The target was acylphosphatase from Aquincola: MMMNLAAPVRPTPVLDDPPEHWCARVRGHLHGTGYCDACVQTARRIGLAGWARNRKDGSVEVALHGSVAQLLEMRRWLADGPALAEVRSIEWRQVSCTASTSSRFERRLMV

The starting binder was a nanobody, numbered sequentially along its chain: QVQLAETGGGLVQPGGARTLSCAASESVSSMAAMGWYRQAPGKPRELVAEILSGGKTFYGDSLKGRFTISRDNAANTVNLQMNNLAPEDTALYYCNAYRFRGGILYRYWGQGTQVTVSS

Computed backbone of the complex, before any changes:
Amino acid sequence: MMMNLAAPVRPTPVLDDPPEHWCARVRGHLHGTGYCDACVQTARRIGLAGWARNRKDGSVEVALHGSVAQLLEMRRWLADGPALAEVRSIEWRQVSCTASTSSRFERRLMV
Amino acid sequence: QVQLAETGGGLVQPGGARTLSCAASESVSSMAAMGWYRQAPGKPRELVAEILSGGKTFYGDSLKGRFTISRDNAANTVNLQMNNLAPEDTALYYCNAYRFRGGILYRYWGQGTQVTVSS
């Protein structure tokens, strides 16, 4: 959708859109709440590819690859997380598509 | 069918502020998400801000906390408050919305409003 200069006259169903790649950095009270594991579980249930990992600064880093509908559903979950988590902010960036070499969603080691 | 109309663009001095508004032909509370994207010449369109039906907000990582998205259900608008504007914020700003109809998710775009920051 990058070079679409004019607003479409009619709505566009998202089912036909190419998959997108996004990165997110989630900040808040996340460590000790199960946020990262729940994130992996949820992404797998939705059918996204990518990975999630804890960062030493307490944030959770997530790379997501999938359809617009899958990504919107995942955004909703990321904002809430598991019951004990408190999400204060999420920063998003669309990225190049080579970030994942797998059709799976992985938990990566903390960095 | 959802129609989106952006207002509030124009010429702004560096350091200035501006509010963009997106009016919708359907209730903004019925959207799964609404938001703002921008596209500068020669650059890909990028996320600025998004607000979900539950009120949670998301921002692009380049904004340095200077922008705030909000939904006004009474006015049926989604608004973008932009502060401390810089020439790098010069772009065509698009409102977009996502809405379920009959179990299918649809995306809608406005025509865009130009914001130009010049010194």

All structures and outcomes here were computed rather than measured, with each effect resting on an assessment of the predicted interface.

## Candidate 1: p.Ala33Trp

The binder's Ala33, in CDR1, only grazed the target's Leu72. Replacing it with tryptophan was predicted to diminish binding sharply, and the starting design remained the running best. The variant had no reliable pose, perhaps because a bulky indole could not fit where a methyl group had sat.

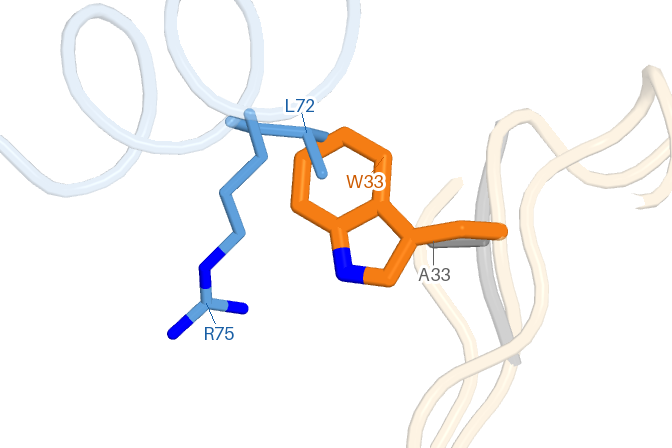
The p.Ala33Trp variant is overlaid on the earlier pose, with the old side chain gray, the new one orange, and target Leu72 and Arg75 blue. Dashes in these pictures mark polar contacts in a single prediction; the text counts only contacts that most of the models share.

## Candidate 2: p.Tyr59Asn

In the binder's CDR2, Tyr59 shared a backbone hydrogen bond with the target's Trp92. Asparagine was predicted to boost binding, making this candidate the running best. Asn59 kept that bond and added another to the backbone of target Ile90. Nearby, binder Asp61 lost its backbone bond to target Trp92 but gained contact with Glu91. Since the new bond joined main-chain atoms, the substitution probably acted indirectly, adjusting how this segment lay along the target's strand.

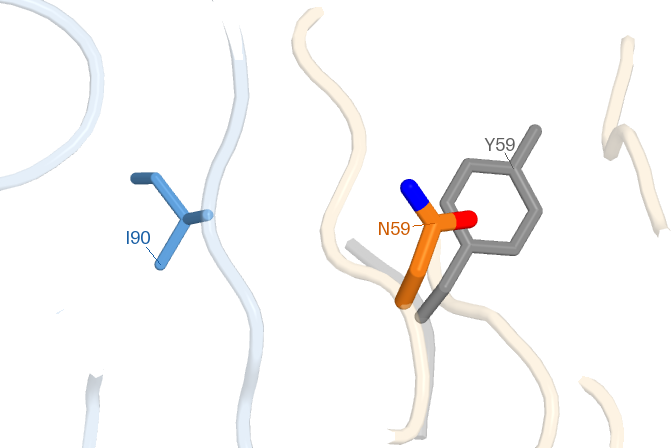
The p.Tyr59Asn substitution is shown beside target Ile90.

## Candidate 3: p.Leu105Val

Leu105, in the binder's CDR3, rested against the target's Val14, Ala69 and Leu72 and formed a backbone hydrogen bond with Val14. Valine brought a predicted boost in binding and was carried forward alongside Asn59. Val105 preserved all these contacts. Elsewhere, binder Glu50 and Tyr98 settled against target Arg75 and Leu72, respectively, while binder Gln1 left target Pro11. Valine is compact and favors an extended backbone, which may have suited both the hydrophobic patch and the backbone pairing.

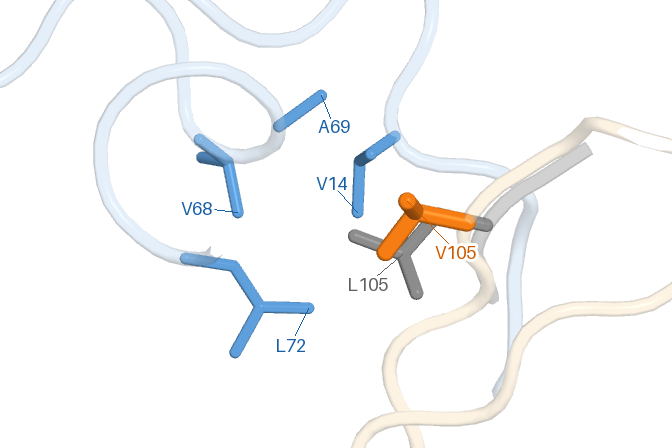
Target Val14, Val68, Ala69 and Leu72 are drawn around p.Leu105Val.

## Candidate 4: p.Phe58Asn

The binder's Phe58, in CDR2, covered a patch formed by target Arg75, Leu78, Ala79, Ile90 and Trp92. Predicted binding diminished with asparagine, and the substitution was dropped. Asn58 touched and hydrogen-bonded to Trp92 but lost the other partners. Binder Asp61 also gained contact with target Trp92, including its former backbone bond. These additions apparently could not compensate for uncovering a largely nonpolar surface.

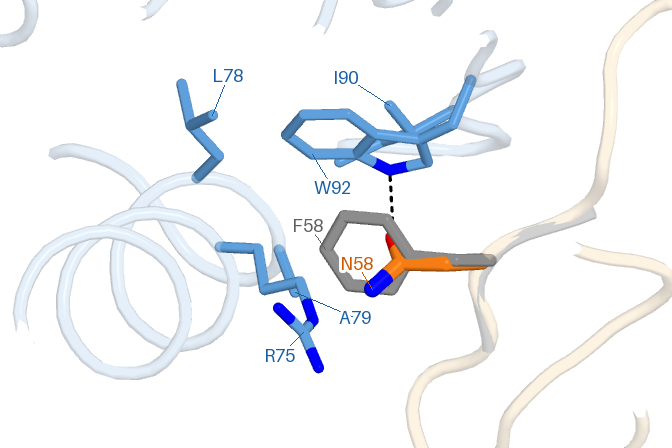
The p.Phe58Asn substitution appears with target Arg75, Leu78, Ala79, Ile90 and Trp92.

## Candidate 5: p.Leu52Trp

Leu52, in the binder's CDR2, leaned on the target's helical Arg76. With tryptophan there, binding was predicted to diminish greatly, so leucine stayed. No dependable complex emerged. Leucine can lie along the nonpolar stem of an arginine, and the larger, rigid ring may have disrupted that fit.

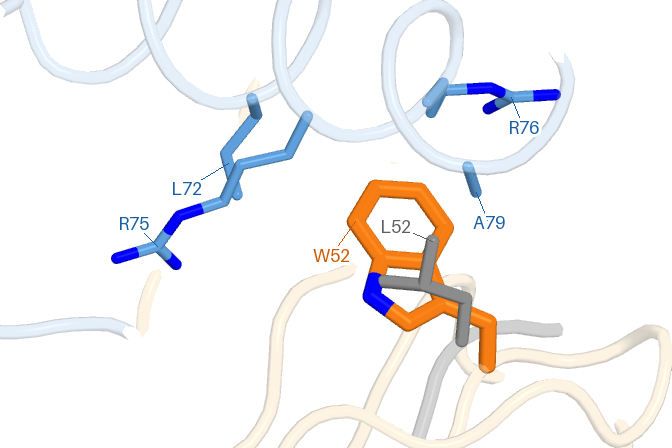
This view shows p.Leu52Trp with target Leu72, Arg75, Arg76 and Ala79.

## Candidate 6: p.Phe58Met

Methionine replaced binder Phe58, whose ring spanned target Arg75, Leu78, Ala79, Ile90 and Trp92. Predicted binding was essentially unchanged, and the running best stood. Met58 retained Arg75, Ile90 and Trp92 without reaching Leu78 or Ala79. A flexible hydrophobic chain thus seemed an adequate stand-in for the aromatic ring.

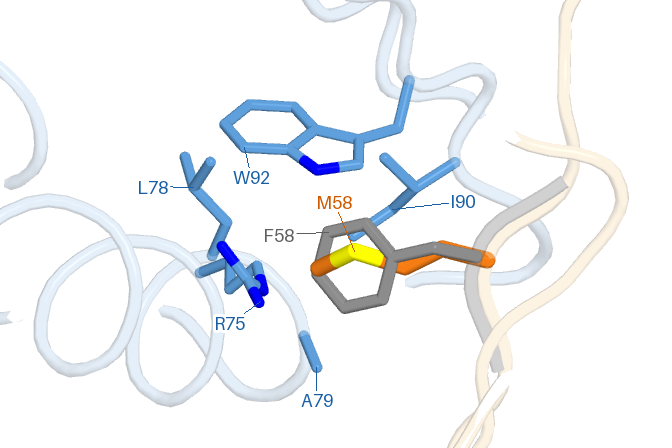
Target Arg75, Leu78, Ala79, Ile90 and Trp92 surround p.Phe58Met.

## Candidate 7: p.Leu52Ala

This substitution shortened binder Leu52, the neighbor of target Arg76, to alanine. It was predicted to diminish binding severely and was not kept. The binder could not be placed with confidence. Together with the tryptophan result, this suggested that the site needed a medium-sized side chain, long enough to reach the helix without crowding it.

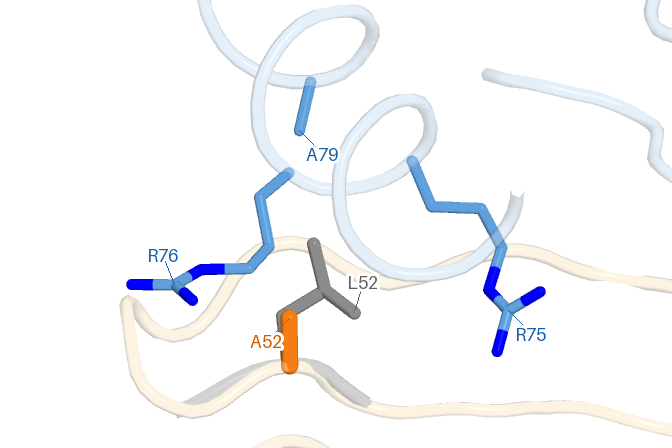
The p.Leu52Ala variant is superimposed on the earlier pose, near target Arg75, Arg76 and Ala79.

## Candidate 8: p.Lys56Trp

The binder's Lys56, in CDR2, touched target Ala79 and hydrogen-bonded to its backbone. Tryptophan was predicted to diminish binding markedly, leaving the running best in place. Trp56 spread across target Ala79, Val87, Arg88 and Ile90, and binder Gln1 and Arg107 gained contact with target Pro11 and Val14, respectively. However, the hydrogen bond disappeared, and binder Phe58 lost touch with Ala79. Lysine's polar interaction may have been worth more than the broader contact.

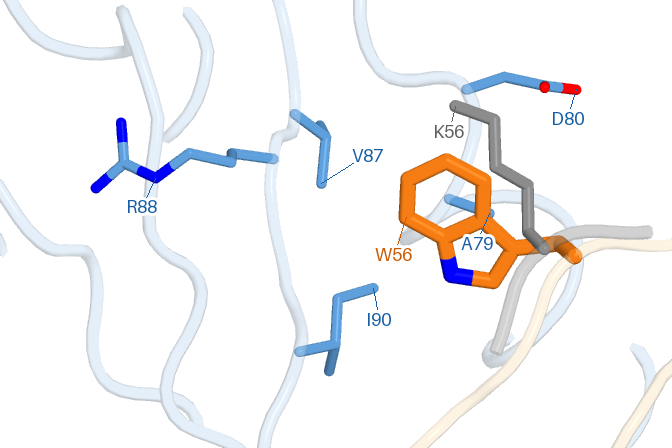
The p.Lys56Trp substitution is drawn with target Ala79, Asp80, Val87, Arg88 and Ile90.

## Candidate 9: p.Ile104Asn

Ile104, in the binder's CDR3, made only slight contact with target Pro13. A large drop in predicted binding followed its replacement by asparagine, which was discarded. The pose became uncertain, a result that so light a contact does not explain. Isoleucine may have helped shape the loop that presented the next residues to the target.

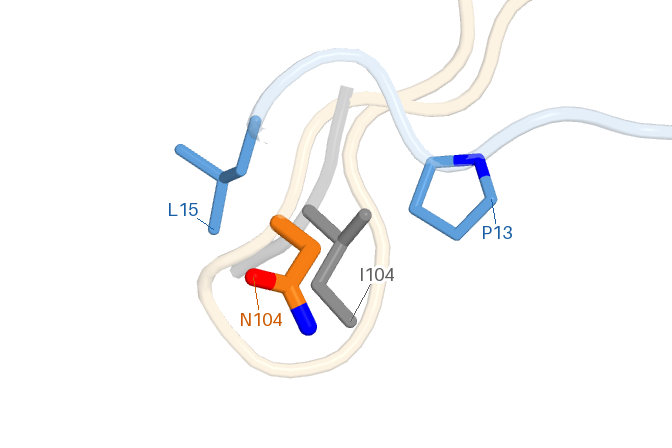
Target Pro13 and Leu15 are shown near p.Ile104Asn.

## Candidate 10: p.Tyr98Leu

The binder's Tyr98, in CDR3, lay against Val68 and Leu72 on a target helix. Leucine was predicted to diminish binding and was not adopted. Leu98 merely brushed those residues and Arg75. Binder Leu52 gained contact with target Arg75, but binder Glu50 lost its close packing there, and binder Lys56 lost its hydrogen bond to target Ala79. Lacking tyrosine's reach and hydroxyl, leucine may have let the binder shift along the helix.

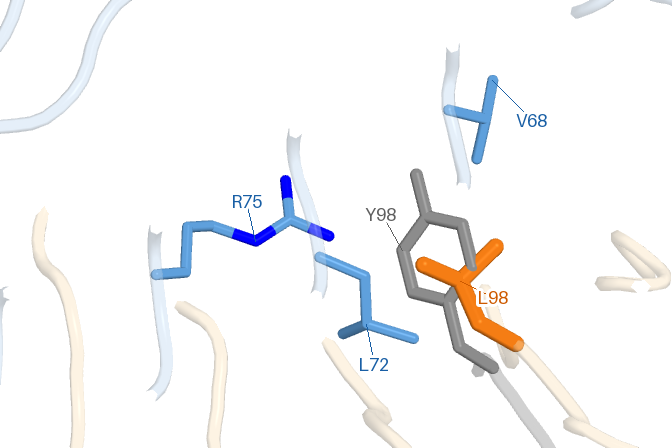
The p.Tyr98Leu substitution faces target Val68, Leu72 and Arg75.

## Candidate 11: p.Arg107Gln

Arg107, in the binder's CDR3, formed salt bridges with target Asp17 and Glu20, touched Val68 and shared a backbone hydrogen bond with Thr12. Glutamine diminished predicted binding steeply, so arginine was retained. No trustworthy pose was found. A neutral amide cannot form salt bridges, and losing this electrostatic anchor was the likely cause.

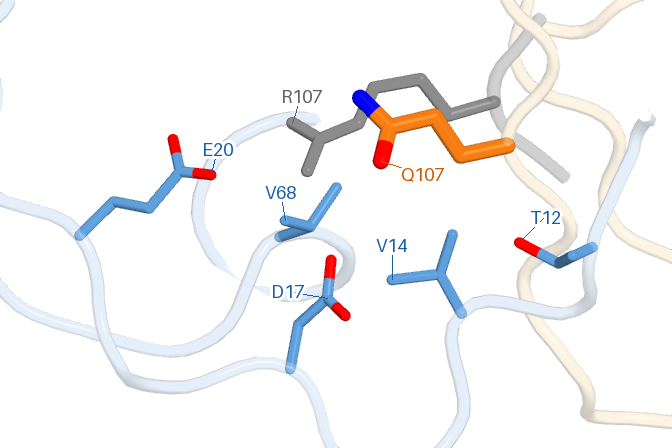
The p.Arg107Gln substitution appears among target Thr12, Val14, Asp17, Glu20 and Val68.

## Candidate 12: p.Tyr98Phe

Phenylalanine removed just the hydroxyl from binder Tyr98, which contacted target Val68 and Leu72. Binding was predicted to diminish, and the running best kept tyrosine. Phe98 touched the same residues, so the contacts did not explain the loss. The hydroxyl, missing from leucine too, seemed to matter, although no hydrogen bond from it to the target was seen.

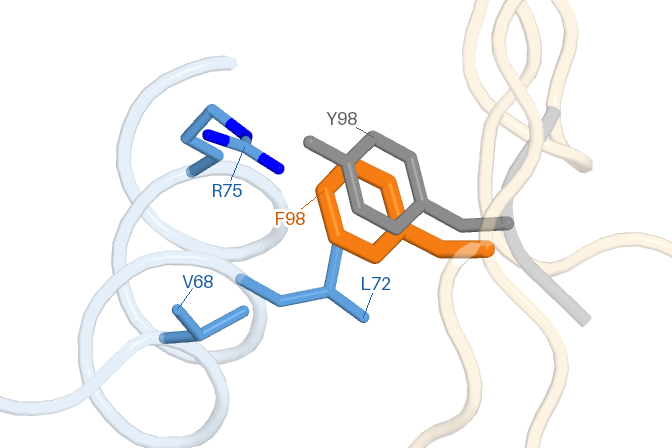
This close-up shows p.Tyr98Phe with target Val68, Leu72 and Arg75.

## Candidate 13: p.Glu50Trp

The binder's Glu50, in CDR2, nestled against target Arg75 and formed a salt bridge with it. Tryptophan was predicted to diminish binding drastically and was set aside. The complex had no convincing arrangement. The substitution both removed a complementary charge and added bulk, and either could have been responsible.

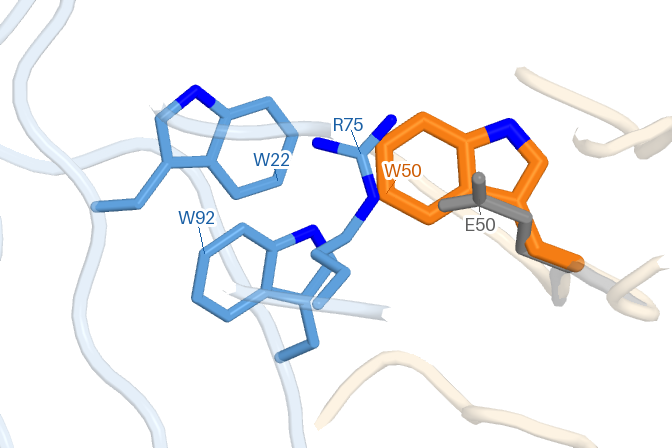
The p.Glu50Trp variant is placed on the earlier pose, beside target Trp22, Arg75 and Trp92.

## Candidate 14: p.Phe58Trp

Here tryptophan replaced binder Phe58 over target Arg75, Leu78, Ala79, Ile90 and Trp92. The prediction was for greatly diminished binding, and the running best was unchanged. Trp58 kept only Ala79, Ile90 and Trp92. Binder Glu50 also lost its packing against target Arg75, and binder Asn59 its backbone bond to target Ile90. The larger ring probably displaced its neighbors.

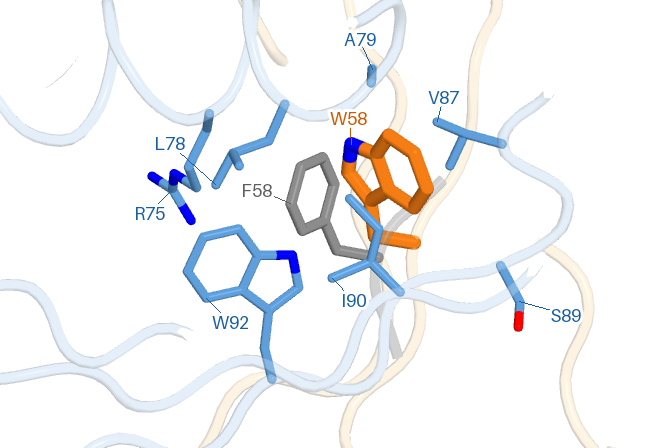
Target Arg75, Leu78, Ala79, Val87, Ser89, Ile90 and Trp92 are drawn around p.Phe58Trp.

## Candidate 15: p.Phe58Leu

Leucine took the place of binder Phe58 on the patch of target Arg75, Leu78, Ala79, Ile90 and Trp92. It was predicted to boost binding and joined Asn59 and Val105 in the running best. Leu58 contacted Arg75, Ile90 and Trp92, while binder Gln1 returned to target Pro11. Methionine had reached the same partners without benefit, so their identity alone did not explain the gain. Leucine's compact, branched shape may have fitted more snugly.

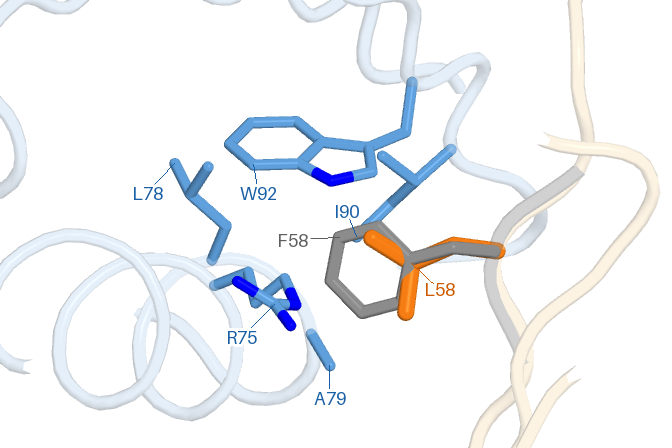
The p.Phe58Leu substitution is shown against target Arg75, Leu78, Ala79, Ile90 and Trp92.

## Candidate 16: p.Tyr106Met

Tyr106, in the binder's CDR3, sat against target Pro11 and Pro13. Methionine diminished predicted binding and was not carried forward. Met106 touched both prolines and Thr12, and binder Ile104 reached target Leu15, but binder Gln1 and Tyr37 lost contact with target Pro11 and Trp22, respectively. Aromatic rings stack well on proline, which may explain the preference for tyrosine.

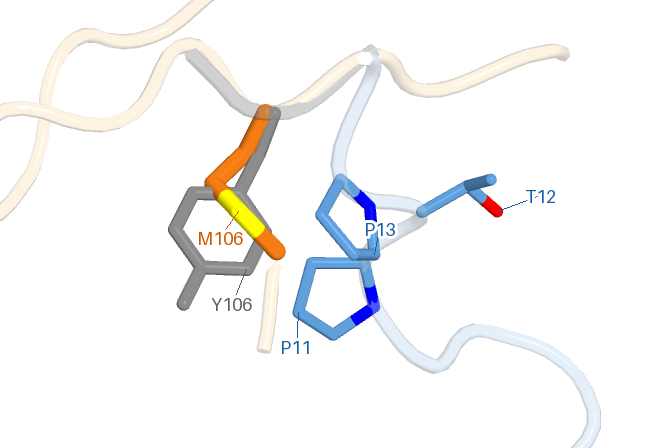
Target Pro11, Thr12 and Pro13 lie alongside p.Tyr106Met.

## Candidate 17: p.Arg107Tyr

Binder Arg107 bridged to target Asp17 and Glu20, touched Val14 and Val68, and hydrogen-bonded to the Thr12 backbone. Tyrosine was predicted to diminish binding heavily, so the running best stayed. Its pose could not be established. Like glutamine, tyrosine offered no positive charge, supporting the inference that the acidic pair needed one.

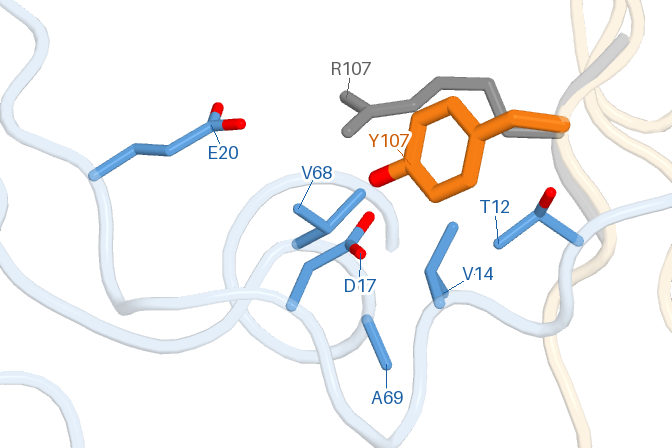
The p.Arg107Tyr variant is overlaid on the earlier pose, with target Thr12, Val14, Asp17, Glu20, Val68 and Ala69.

## The final design and the target's preferences

The overall best, p.Phe58Leu+p.Tyr59Asn+p.Leu105Val, had a confidently modelled interface and was predicted to bind far better than the starting design: QVQLAETGGGLVQPGGARTLSCAASESVSSMAAMGWYRQAPGKPRELVAEILSGGKTLNGDSLKGRFTISRDNAANTVNLQMNNLAPEDTALYYCNAYRFRGGIVYRYWGQGTQVTVSS

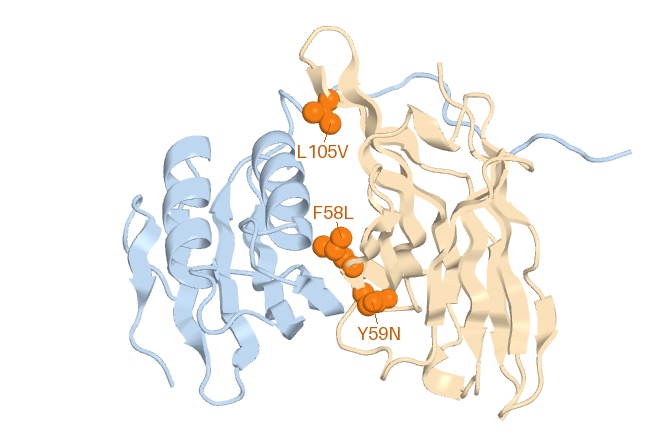
The final complex shows the target in pale blue, the binder in pale orange and the substituted side chains as orange spheres.

Around the target's Arg75, Arg76, Ile90 and Trp92, the predictions favored medium-sized hydrophobic residues, with leucine at binder positions 52 and 58. They also favored Asn59 pairing with the target strand through its backbone, Glu50 opposite target Arg75, and Lys56 bonding to the backbone of target Ala79.

In CDR3, they favored tyrosine at 98 against target Val68 and Leu72, isoleucine at 104, compact valine at 105 beside target Val14, and an aromatic ring at 106 on the target's prolines. Position 107 appeared to need arginine's positive charge facing target Asp17 and Glu20.

The predictions argued against tryptophan at binder positions 33, 50, 52, 56 and 58, against asparagine at 58 or 104, and against trimming Leu52 to alanine or giving up the charge at 107. Overall, they favored close-fitting side chains with the polar anchors intact over added bulk.